# Editing a minibinder against a Vampirovibrio universal stress protein

The starting design was a 66-residue minibinder with three helices, set against a mostly helical patch of a universal stress protein from Vampirovibrio. All structures and binding effects here were inferred by computation, not measured.

Target sequence, possibly a single domain: MRILLPIDGSACSNHTLEWVVQTFNPQSTEYHLLFVIPVLPDLNTVEFDIVEATALLRKARNYLERQHCTVASSDYALGDTVDQICRYADDINADQIVLGSHGRTGLTKLFMGSTSTQVLERSRKPVTIHHPVSASDKTREASHTQEEPLRT

Starting binder: SEEEIERLKERLRRVYRSLSKEERKAFLEDMEEVLKRKGGEVEEPLRRMFKEEAEAFGDEVPEFFQ

Predicted complex (target, then binder):
């Protein structure tokens, strides 16, 4: 099974990496990592984005390989995020695209970001959307339960 | 700008410091490759920063970063 994993370094993206490790069989699954750098009007700073993308792709690869997963490819692309994700999925003949519900701007909200929505609308490949529970929500719930009994 | 370079350095430090020793070595190999080809104005500031970070961990500093 070939899984395309678009990443952006966000907490949601990182939780999605953890989820795929727990969900798919590492013996029969290969991961393809993609970081999309949006095309900006000013390309004078593209080297900053390329270096950061390289760092984040290495970190994600290291995490997956530590979990005994196979990373078959790791690459960055320049352009429209949704277009590049859908194109890359077609190019590798992915069996599915796995995305977090939010990107860099998504925090604790309960609705999907624009990238996830548009990939669902435009992809010719199956799309899985992972909606992780944030670490702060888990901490708040645990603290609230314990603190309420103690306060009374 | 210098402010943009400092922000990039801080983001890269956070990534580097989150890695194990073996993973830091692979990370520097990737950084060397990309900086040689695409580093532009960020090459020298990042080379200095990664030298300092590797030294702080007691890691071997690759020749490219020295």
């Amino acid at each position: 099974m070939r899984i395309l994993l678009p990443i952006d370094g966000s907490a949601c993206s990182n939780h999605t990496l953890e989820w795929v490790v727990q969900t798919f069989n590492p013996q029969s699954t290969e991961y393809h990592l993609l970081f999309v750098i949006p095309v900006l009007p000013d390309l004078n700073t593209v080297e900053f984005d390329i270096v950061e993308a390289t760092a984040l792709l290495r970190k994600a690869r290291n995490y997956l390989e530590r979990q005994h997963c196979t990373v078959a490819s790791s690459d960055y692309a320049l352009g429209d995020t949704v277009d590049q994700i859908c194109r890359y999925a077609d190019d590798i003949n992915a069996d599915q695209i796995v995305l977090g519900s939010h990107g860099r701007t998504g925090l604790t909200k309960l609705f999907m970001g624009s990238t996830s929505t548009q990939v669902l609308e435009r992809s010719r490949k199956p799309v899985t959307i992972h909606h992780p529970v944030s670490a702060s929500d888990k901490t708040r719930e645990a603290s609230h339960t314990q603190e309420e009994p103690l306060r009374t | 700008s210098e402010e943009e370079i400092e922000r990039l350095k801080e983001r890269l430090r956070r990534v580097y410091r989150s890695l194990s020793k073996e993973e830091r070595k692979a990370f520097l190999e990737d950084m060397e490759e990309v900086l040689k080809r695409k580093g532009g104005e960020v090459e020298e500031p990042l080379r200095r920063m990664f030298k300092e970070e590797a030294e702080a961990f007691g890691d071997e500093v690759p020749e490219f970063f020295q």

The binder's Ile5, Leu8 and Val42 gathered around the target's Phe48, while Leu12, Phe27 and Met31 covered the target's Val51, Thr54 and Ala55. Salt bridges joined binder Arg11 to target Glu52, binder Asp30 to target Arg58, and binder Glu23 to target Arg66. Every edit was made in the binder, on the best design so far, called the incumbent.

## Design 1: Arg11Gly

Variant Arg11Gly was predicted to be a compromised binder. Arg11 had lain against the target's Glu52 and paired with its charge; with glycine, the binder could not be placed reliably. Glycine both removes that pairing and tends to destabilize helices, so either could have mattered.

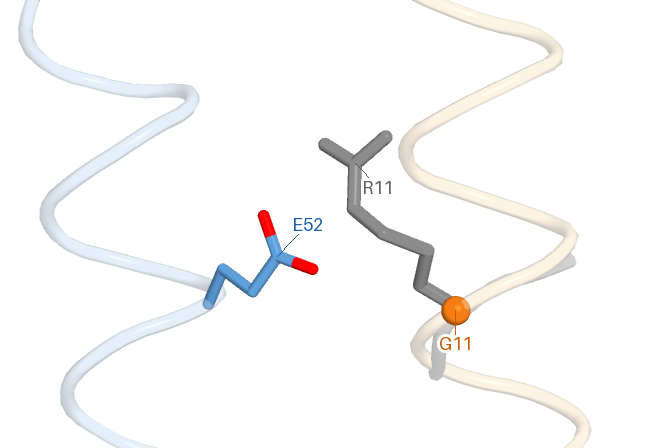
Arg11Gly beside target Glu52, with the old side chain gray, the new one orange and target residues blue. In every panel, a dashed line is a polar contact in that particular model; a bond that most other predictions lack is treated as absent in the text.

## Design 2: Leu8Val

With Leu8Val, the binder was expected to bind less tightly. Leu8, in the first helix, had rested on the target's Phe48, and the variant's placement was uncertain. Valine is shorter and less suited to helices, so it may have covered the ring poorly.

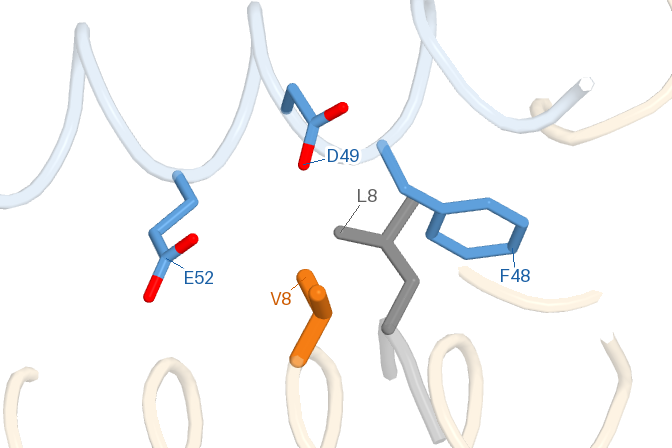
Leu8Val with target Phe48, Asp49 and Glu52.

## Design 3: Glu41Phe

Glu41Phe was likely a wash. Glu41, in the third helix, had touched the target's Phe48 while sitting near the similarly charged Glu47. Phenylalanine kept the ring contact and removed the apparent repulsion, which suggests that repulsion had cost little. The incumbent stayed.

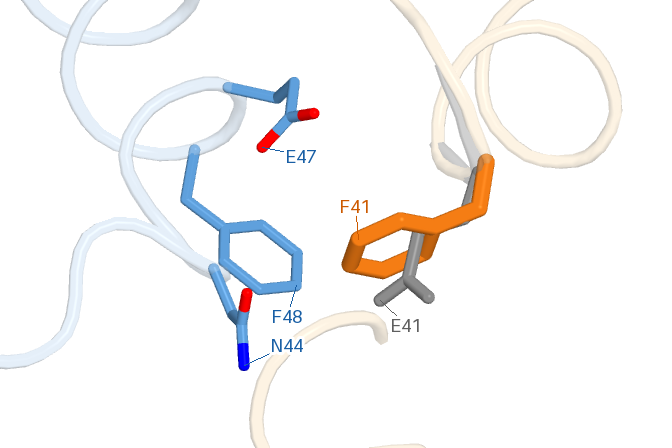
Glu41Phe with target Asn44, Glu47 and Phe48.

## Design 4: Ile5Asn

Ile5Asn likely made a poorer binder than the incumbent. Ile5 had been part of the nonpolar cover over the target's Phe48, and with asparagine no dependable binding mode emerged. A small polar amide is plausibly a poor neighbor for that ring.

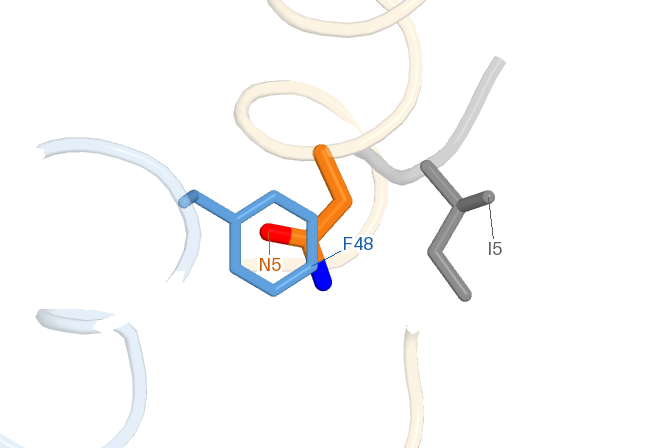
Ile5Asn near target Phe48, with the variant laid onto the earlier pose.

## Design 5: Leu8Phe, Glu23Arg and Asp30Leu

The variant with Leu8Phe, Glu23Arg and Asp30Leu was modelled as a badly compromised binder, with no trustworthy placement. The edits enlarged a side chain touching the target's Phe48 and removed the acids paired with its Arg66 and Arg58. Crowding and lost charge pairing were both plausible, but could not be separated.

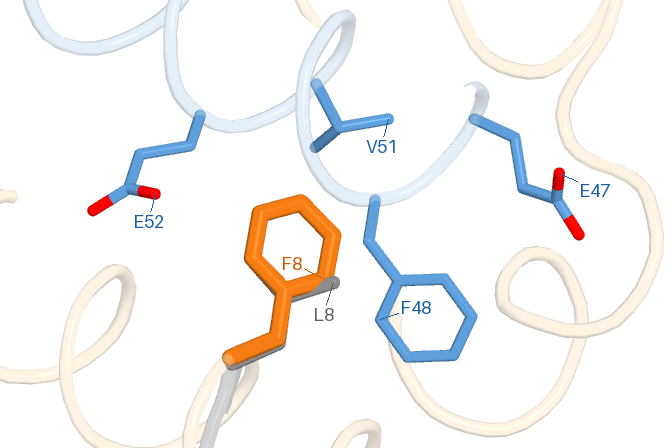
Leu8Phe with target Glu47, Phe48, Val51 and Glu52, the variant laid onto the earlier pose.

## Design 6: Arg11Glu, Glu23Lys and Asp30Asn

With Arg11Glu, Glu23Lys and Asp30Asn, predicted binding was far weaker. The original residues had formed salt bridges to the target's Glu52, Arg66 and Arg58, respectively. Reversing the first two charges and neutralizing the third left the docking uncertain, probably because the binder's charges no longer complemented the target's.

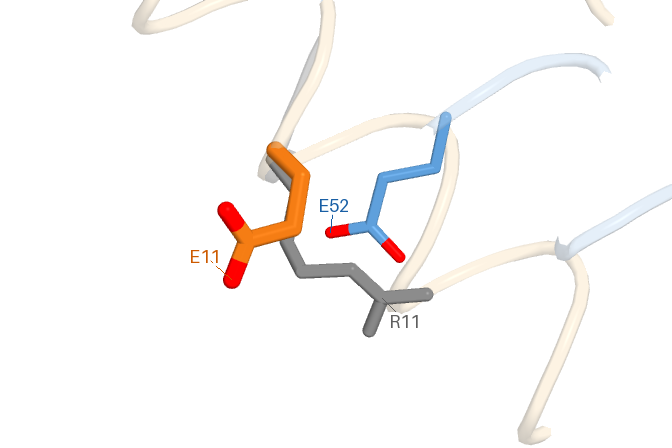
Arg11Glu near target Glu52, with the variant laid onto the earlier pose.

## Design 7: Leu12Ala

Leu12Ala was likely an improvement, and became the incumbent. Alanine still touched the target's Val51, but the binder settled differently. Its Val15 reached Val51, Phe27 reached the target's Thr54, and Arg11 gained a salt bridge to the target's Asp49.

In exchange, binder Ile5 left Phe48, Glu23 left Asn62, and Arg11 stopped lying against Glu52, although their salt bridge remained. The smaller side chain may have let the helices seat more comfortably.

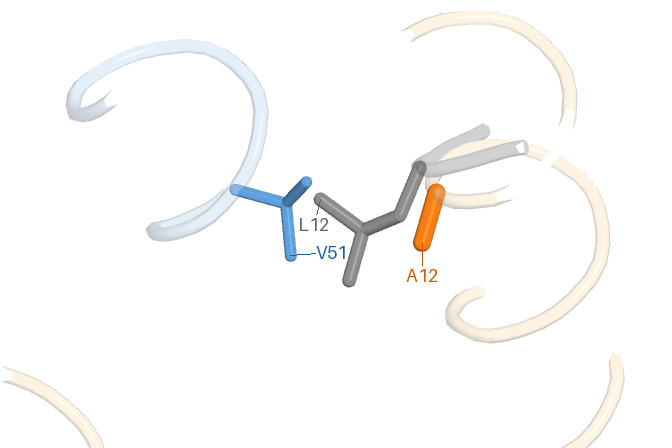
Leu12Ala beside target Val51, with the old binder laid onto the new pose.

## Design 8: Leu19Ala

Leu19Ala likely gave a far poorer binder than the incumbent. Leu19, in the loop after the first helix, had only grazed the target's Lys59, and alanine made no lasting contact. So small a loss did not explain the result; leucine may also have supported the binder's own fold.

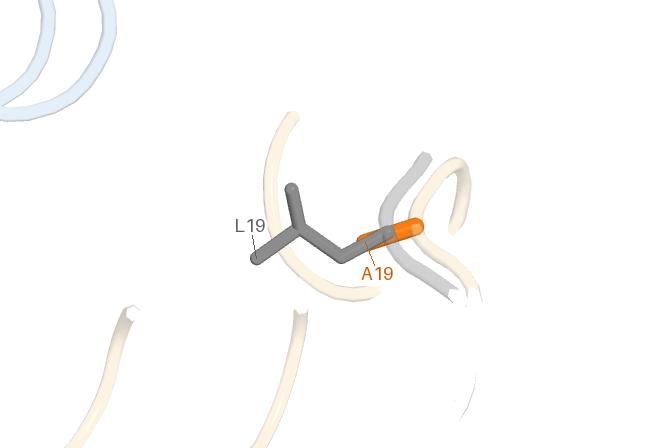
Leu19Ala, with the old binder laid onto the new pose and no target residue near enough to draw.

## Design 9: Met31Ile

Variant Met31Ile was computed to be a compromised binder. From the second helix, Met31 had spanned the target's Ile50, Val51 and Thr54; isoleucine no longer reached Ile50. Binder Ala12 and Val15 also lost Val51, and Glu4 approached the target's similarly charged Asp42.

New contacts from binder Ile5 to Phe48 and Leu19 to Lys59 did not compensate. Flexible methionine probably fitted this surface better than a branched side chain.

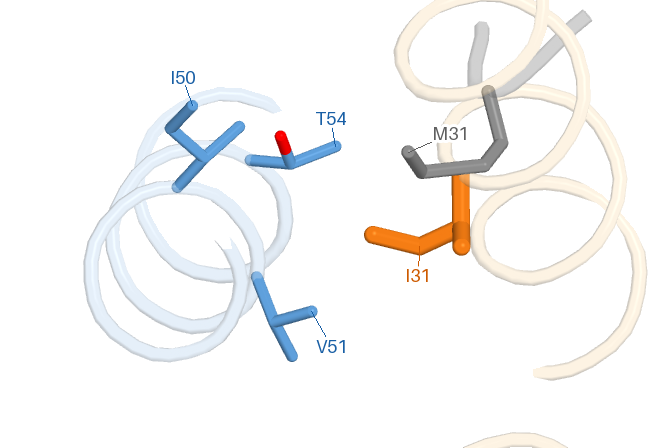
Met31Ile with target Ile50, Val51 and Thr54.

## Design 10: Ala26Trp

With Ala26Trp, the binder was predicted to bind about as tightly, so the edit was not kept. Tryptophan leaned on the target's Arg58, as alanine had. Binder Lys38 gained contact with the target's Ile50, while Arg11 lost its salt bridges to Asp49 and Glu52. There seemed to be room for bulk, but no net reward.

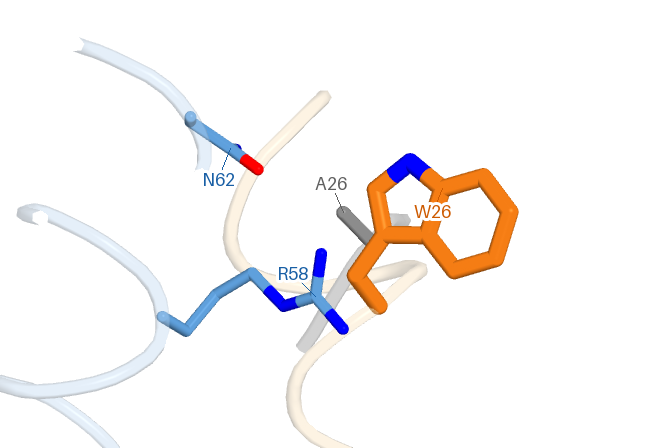
Ala26Trp with target Arg58 and Asn62.

## Design 11: Ser20Gly and Ala26Glu

Ser20Gly with Ala26Glu was likely an improvement, and both were carried forward. Glu26 kept the contact with the target's Arg58 and added a hydrogen bond to its Asn62. Loop position 20 stayed clear of the target with either residue. An acid should suit this basic patch, but glycine might also have eased the turn, so neither edit could take sole credit.

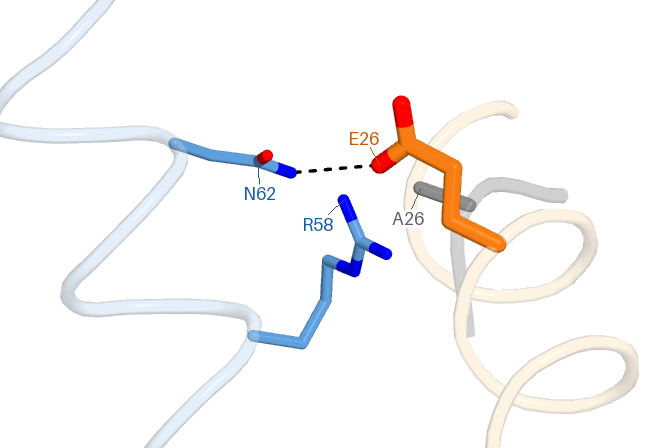
Ala26Glu with target Arg58 and Asn62.

## Design 12: Gly40Pro, Phe50Leu and Phe65Tyr

Gly40Pro, Phe50Leu and Phe65Tyr together likely made a far better binder, which became the incumbent. None of the new residues held a lasting contact with the target, and of the old ones only Phe50 had brushed it, at Val51.

The binder nevertheless repositioned. Its Leu8 met the target's Thr45, Val15 met Leu56, and Arg11 lay against Glu52 again. Binder Arg11 left Phe48, Phe27 left Thr54, and Glu26 lost its hydrogen bond to Asn62. The gain was probably indirect, perhaps from proline stiffening the start of the third helix or leucine reshaping the core, but no edit was tested alone.

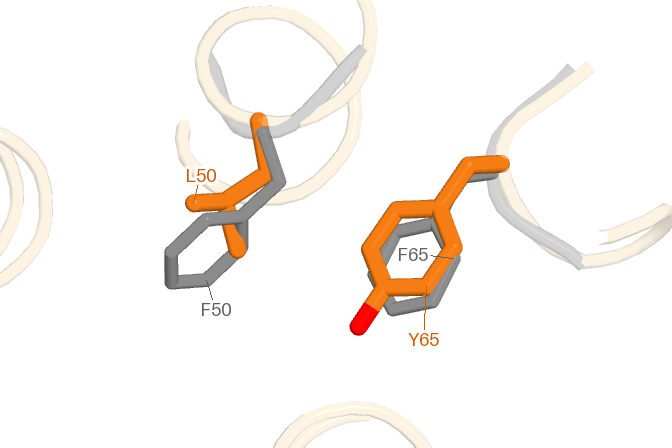
Phe50Leu and Phe65Tyr, with the old binder laid onto the new pose and no target residue near enough to draw.

## Design 13: Arg11Gly

Variant Arg11Gly, made on this incumbent, was predicted to be severely compromised. Arg11 had been bridging the target's Asp49 and Glu52, whereas glycine made no persistent contact. Since design 10 had shed those bridges without a net penalty, lost packing or helix stability may have contributed too.

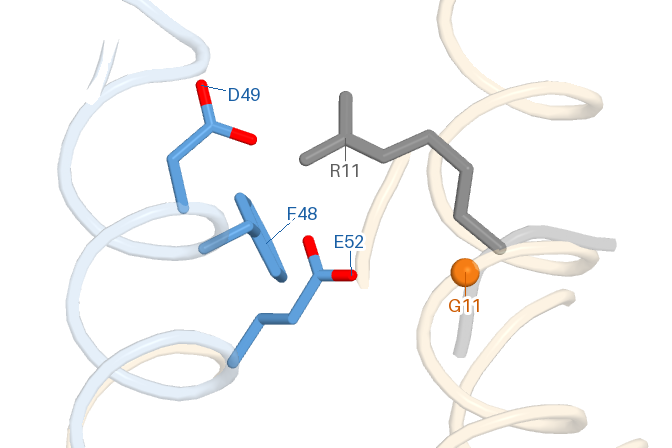
Arg11Gly with target Phe48, Asp49 and Glu52.

## Design 14: Lys38Phe

With Lys38Phe, the binder was expected to bind far less tightly. From its loop, Lys38 had hydrogen-bonded to the backbone of the target's Asn44, paired with Glu47 and rested on Phe48. The variant could not be docked reliably. Phenylalanine could mimic lysine's greasy stem but not its charged tip, which probably mattered here.

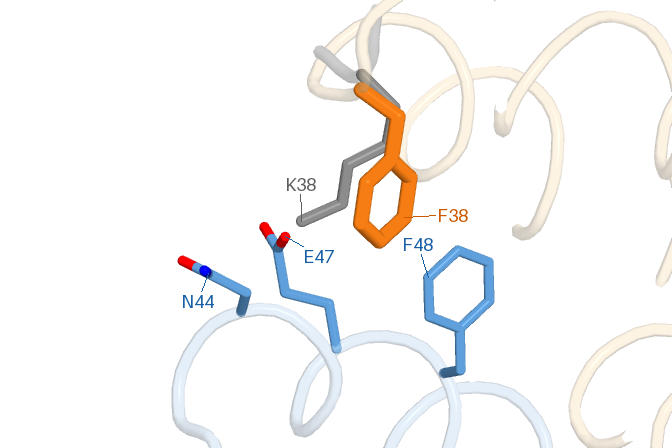
Lys38Phe with target Asn44, Glu47 and Phe48, the variant laid onto the earlier pose.

## Design 15: Glu23Ala, Glu26Arg and Phe27Lys

Combining Glu23Ala, Glu26Arg and Phe27Lys was likely a major setback, and left the binding mode unresolved. Glu23 had contacted the target's Arg58, Lys59 and Asn62, Glu26 had formed a salt bridge with Arg58, and Phe27 had covered Val51, Glu52 and Ala55. Added positive charge near a basic patch and loss of the aromatic cover could each have hurt.

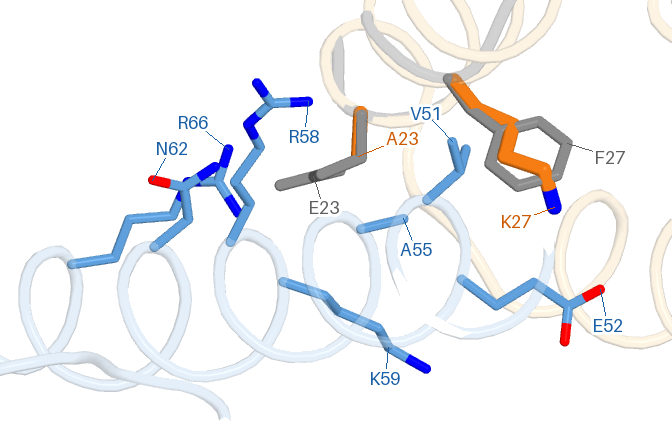
Phe27Lys and Glu23Ala with target Val51, Glu52, Ala55, Arg58, Lys59, Asn62 and Arg66, the variant laid onto the earlier pose.

## Design 16: Glu23Arg

Glu23Arg alone likely produced a far poorer binder than the incumbent. Glutamate had nestled against the target's Arg58 and Lys59 and hydrogen-bonded to Asn62; arginine gave no convincing placement. Repulsion from those basic neighbors was a reasonable explanation.

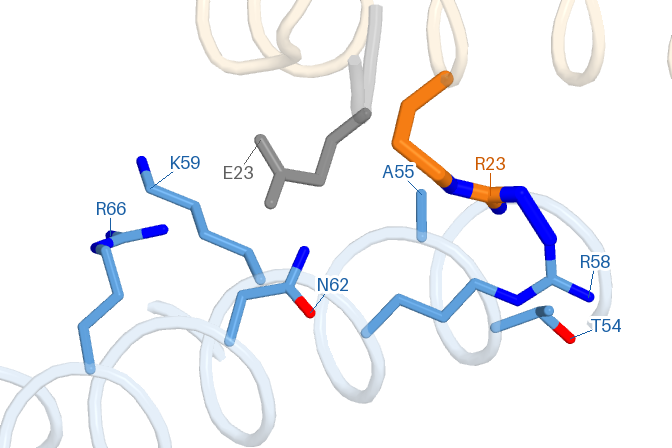
Glu23Arg with target Thr54, Ala55, Arg58, Lys59, Asn62 and Arg66.

## Design 17: Glu23Tyr

Variant Glu23Tyr was modelled as a heavily compromised binder. Tyrosine still touched the target's Arg58 and hydrogen-bonded to Asn62, also leaning on the latter, but lost Lys59. The hydrogen bond was apparently not enough. Every replacement tried here removed the negative charge, suggesting that the charge itself was important.

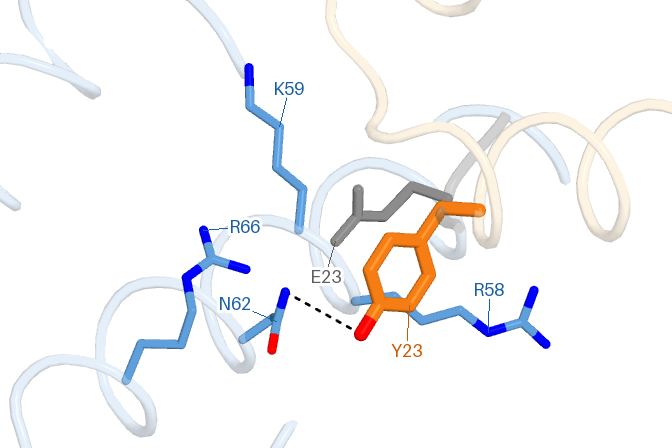
Glu23Tyr with target Arg58, Lys59, Asn62 and Arg66.

## What this target wants from a binder

Design 12 was the best overall, predicted to bind far better than the start and with a confidently modelled interface. It carried Leu12Ala, Ser20Gly, Ala26Glu, Gly40Pro, Phe50Leu and Phe65Tyr.

Final binder: SEEEIERLKERARRVYRSLGKEERKEFLEDMEEVLKRKGPEVEEPLRRMLKEEAEAFGDEVPEFYQ

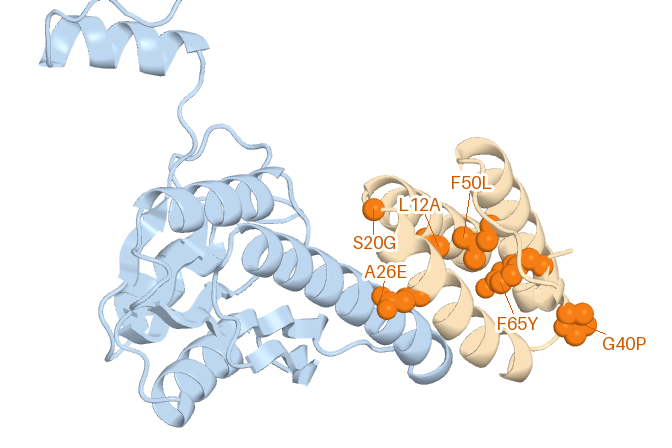
The final complex, with the target pale blue, the binder pale orange and the side chains that differ from the start as orange spheres.

The predictions favored a nonpolar center. Binder Leu8, Met31, Val34, Leu35, Val42 and Leu46 surrounded the target's Phe48, while Phe27 covered Val51 and Ala55. Fit appeared to matter more than bulk, with alanine preferred to leucine at binder position 12, and leucine to alanine at 19.

On either side, they favored complementary charges. Binder Arg11, Arg37 and Lys38 met the target's acidic Glu47, Asp49 and Glu52, while binder Glu23, Glu26 and Asp30 faced the basic end around Arg58 and Lys59. Residues away from the interface also seemed able to improve the seating.

The predictions argued against glycine at binder position 11, branched replacements for Leu8 or Met31, asparagine at 5, and aromatics in place of Glu23 or Lys38. They also disfavored positive charge facing the target's basic end.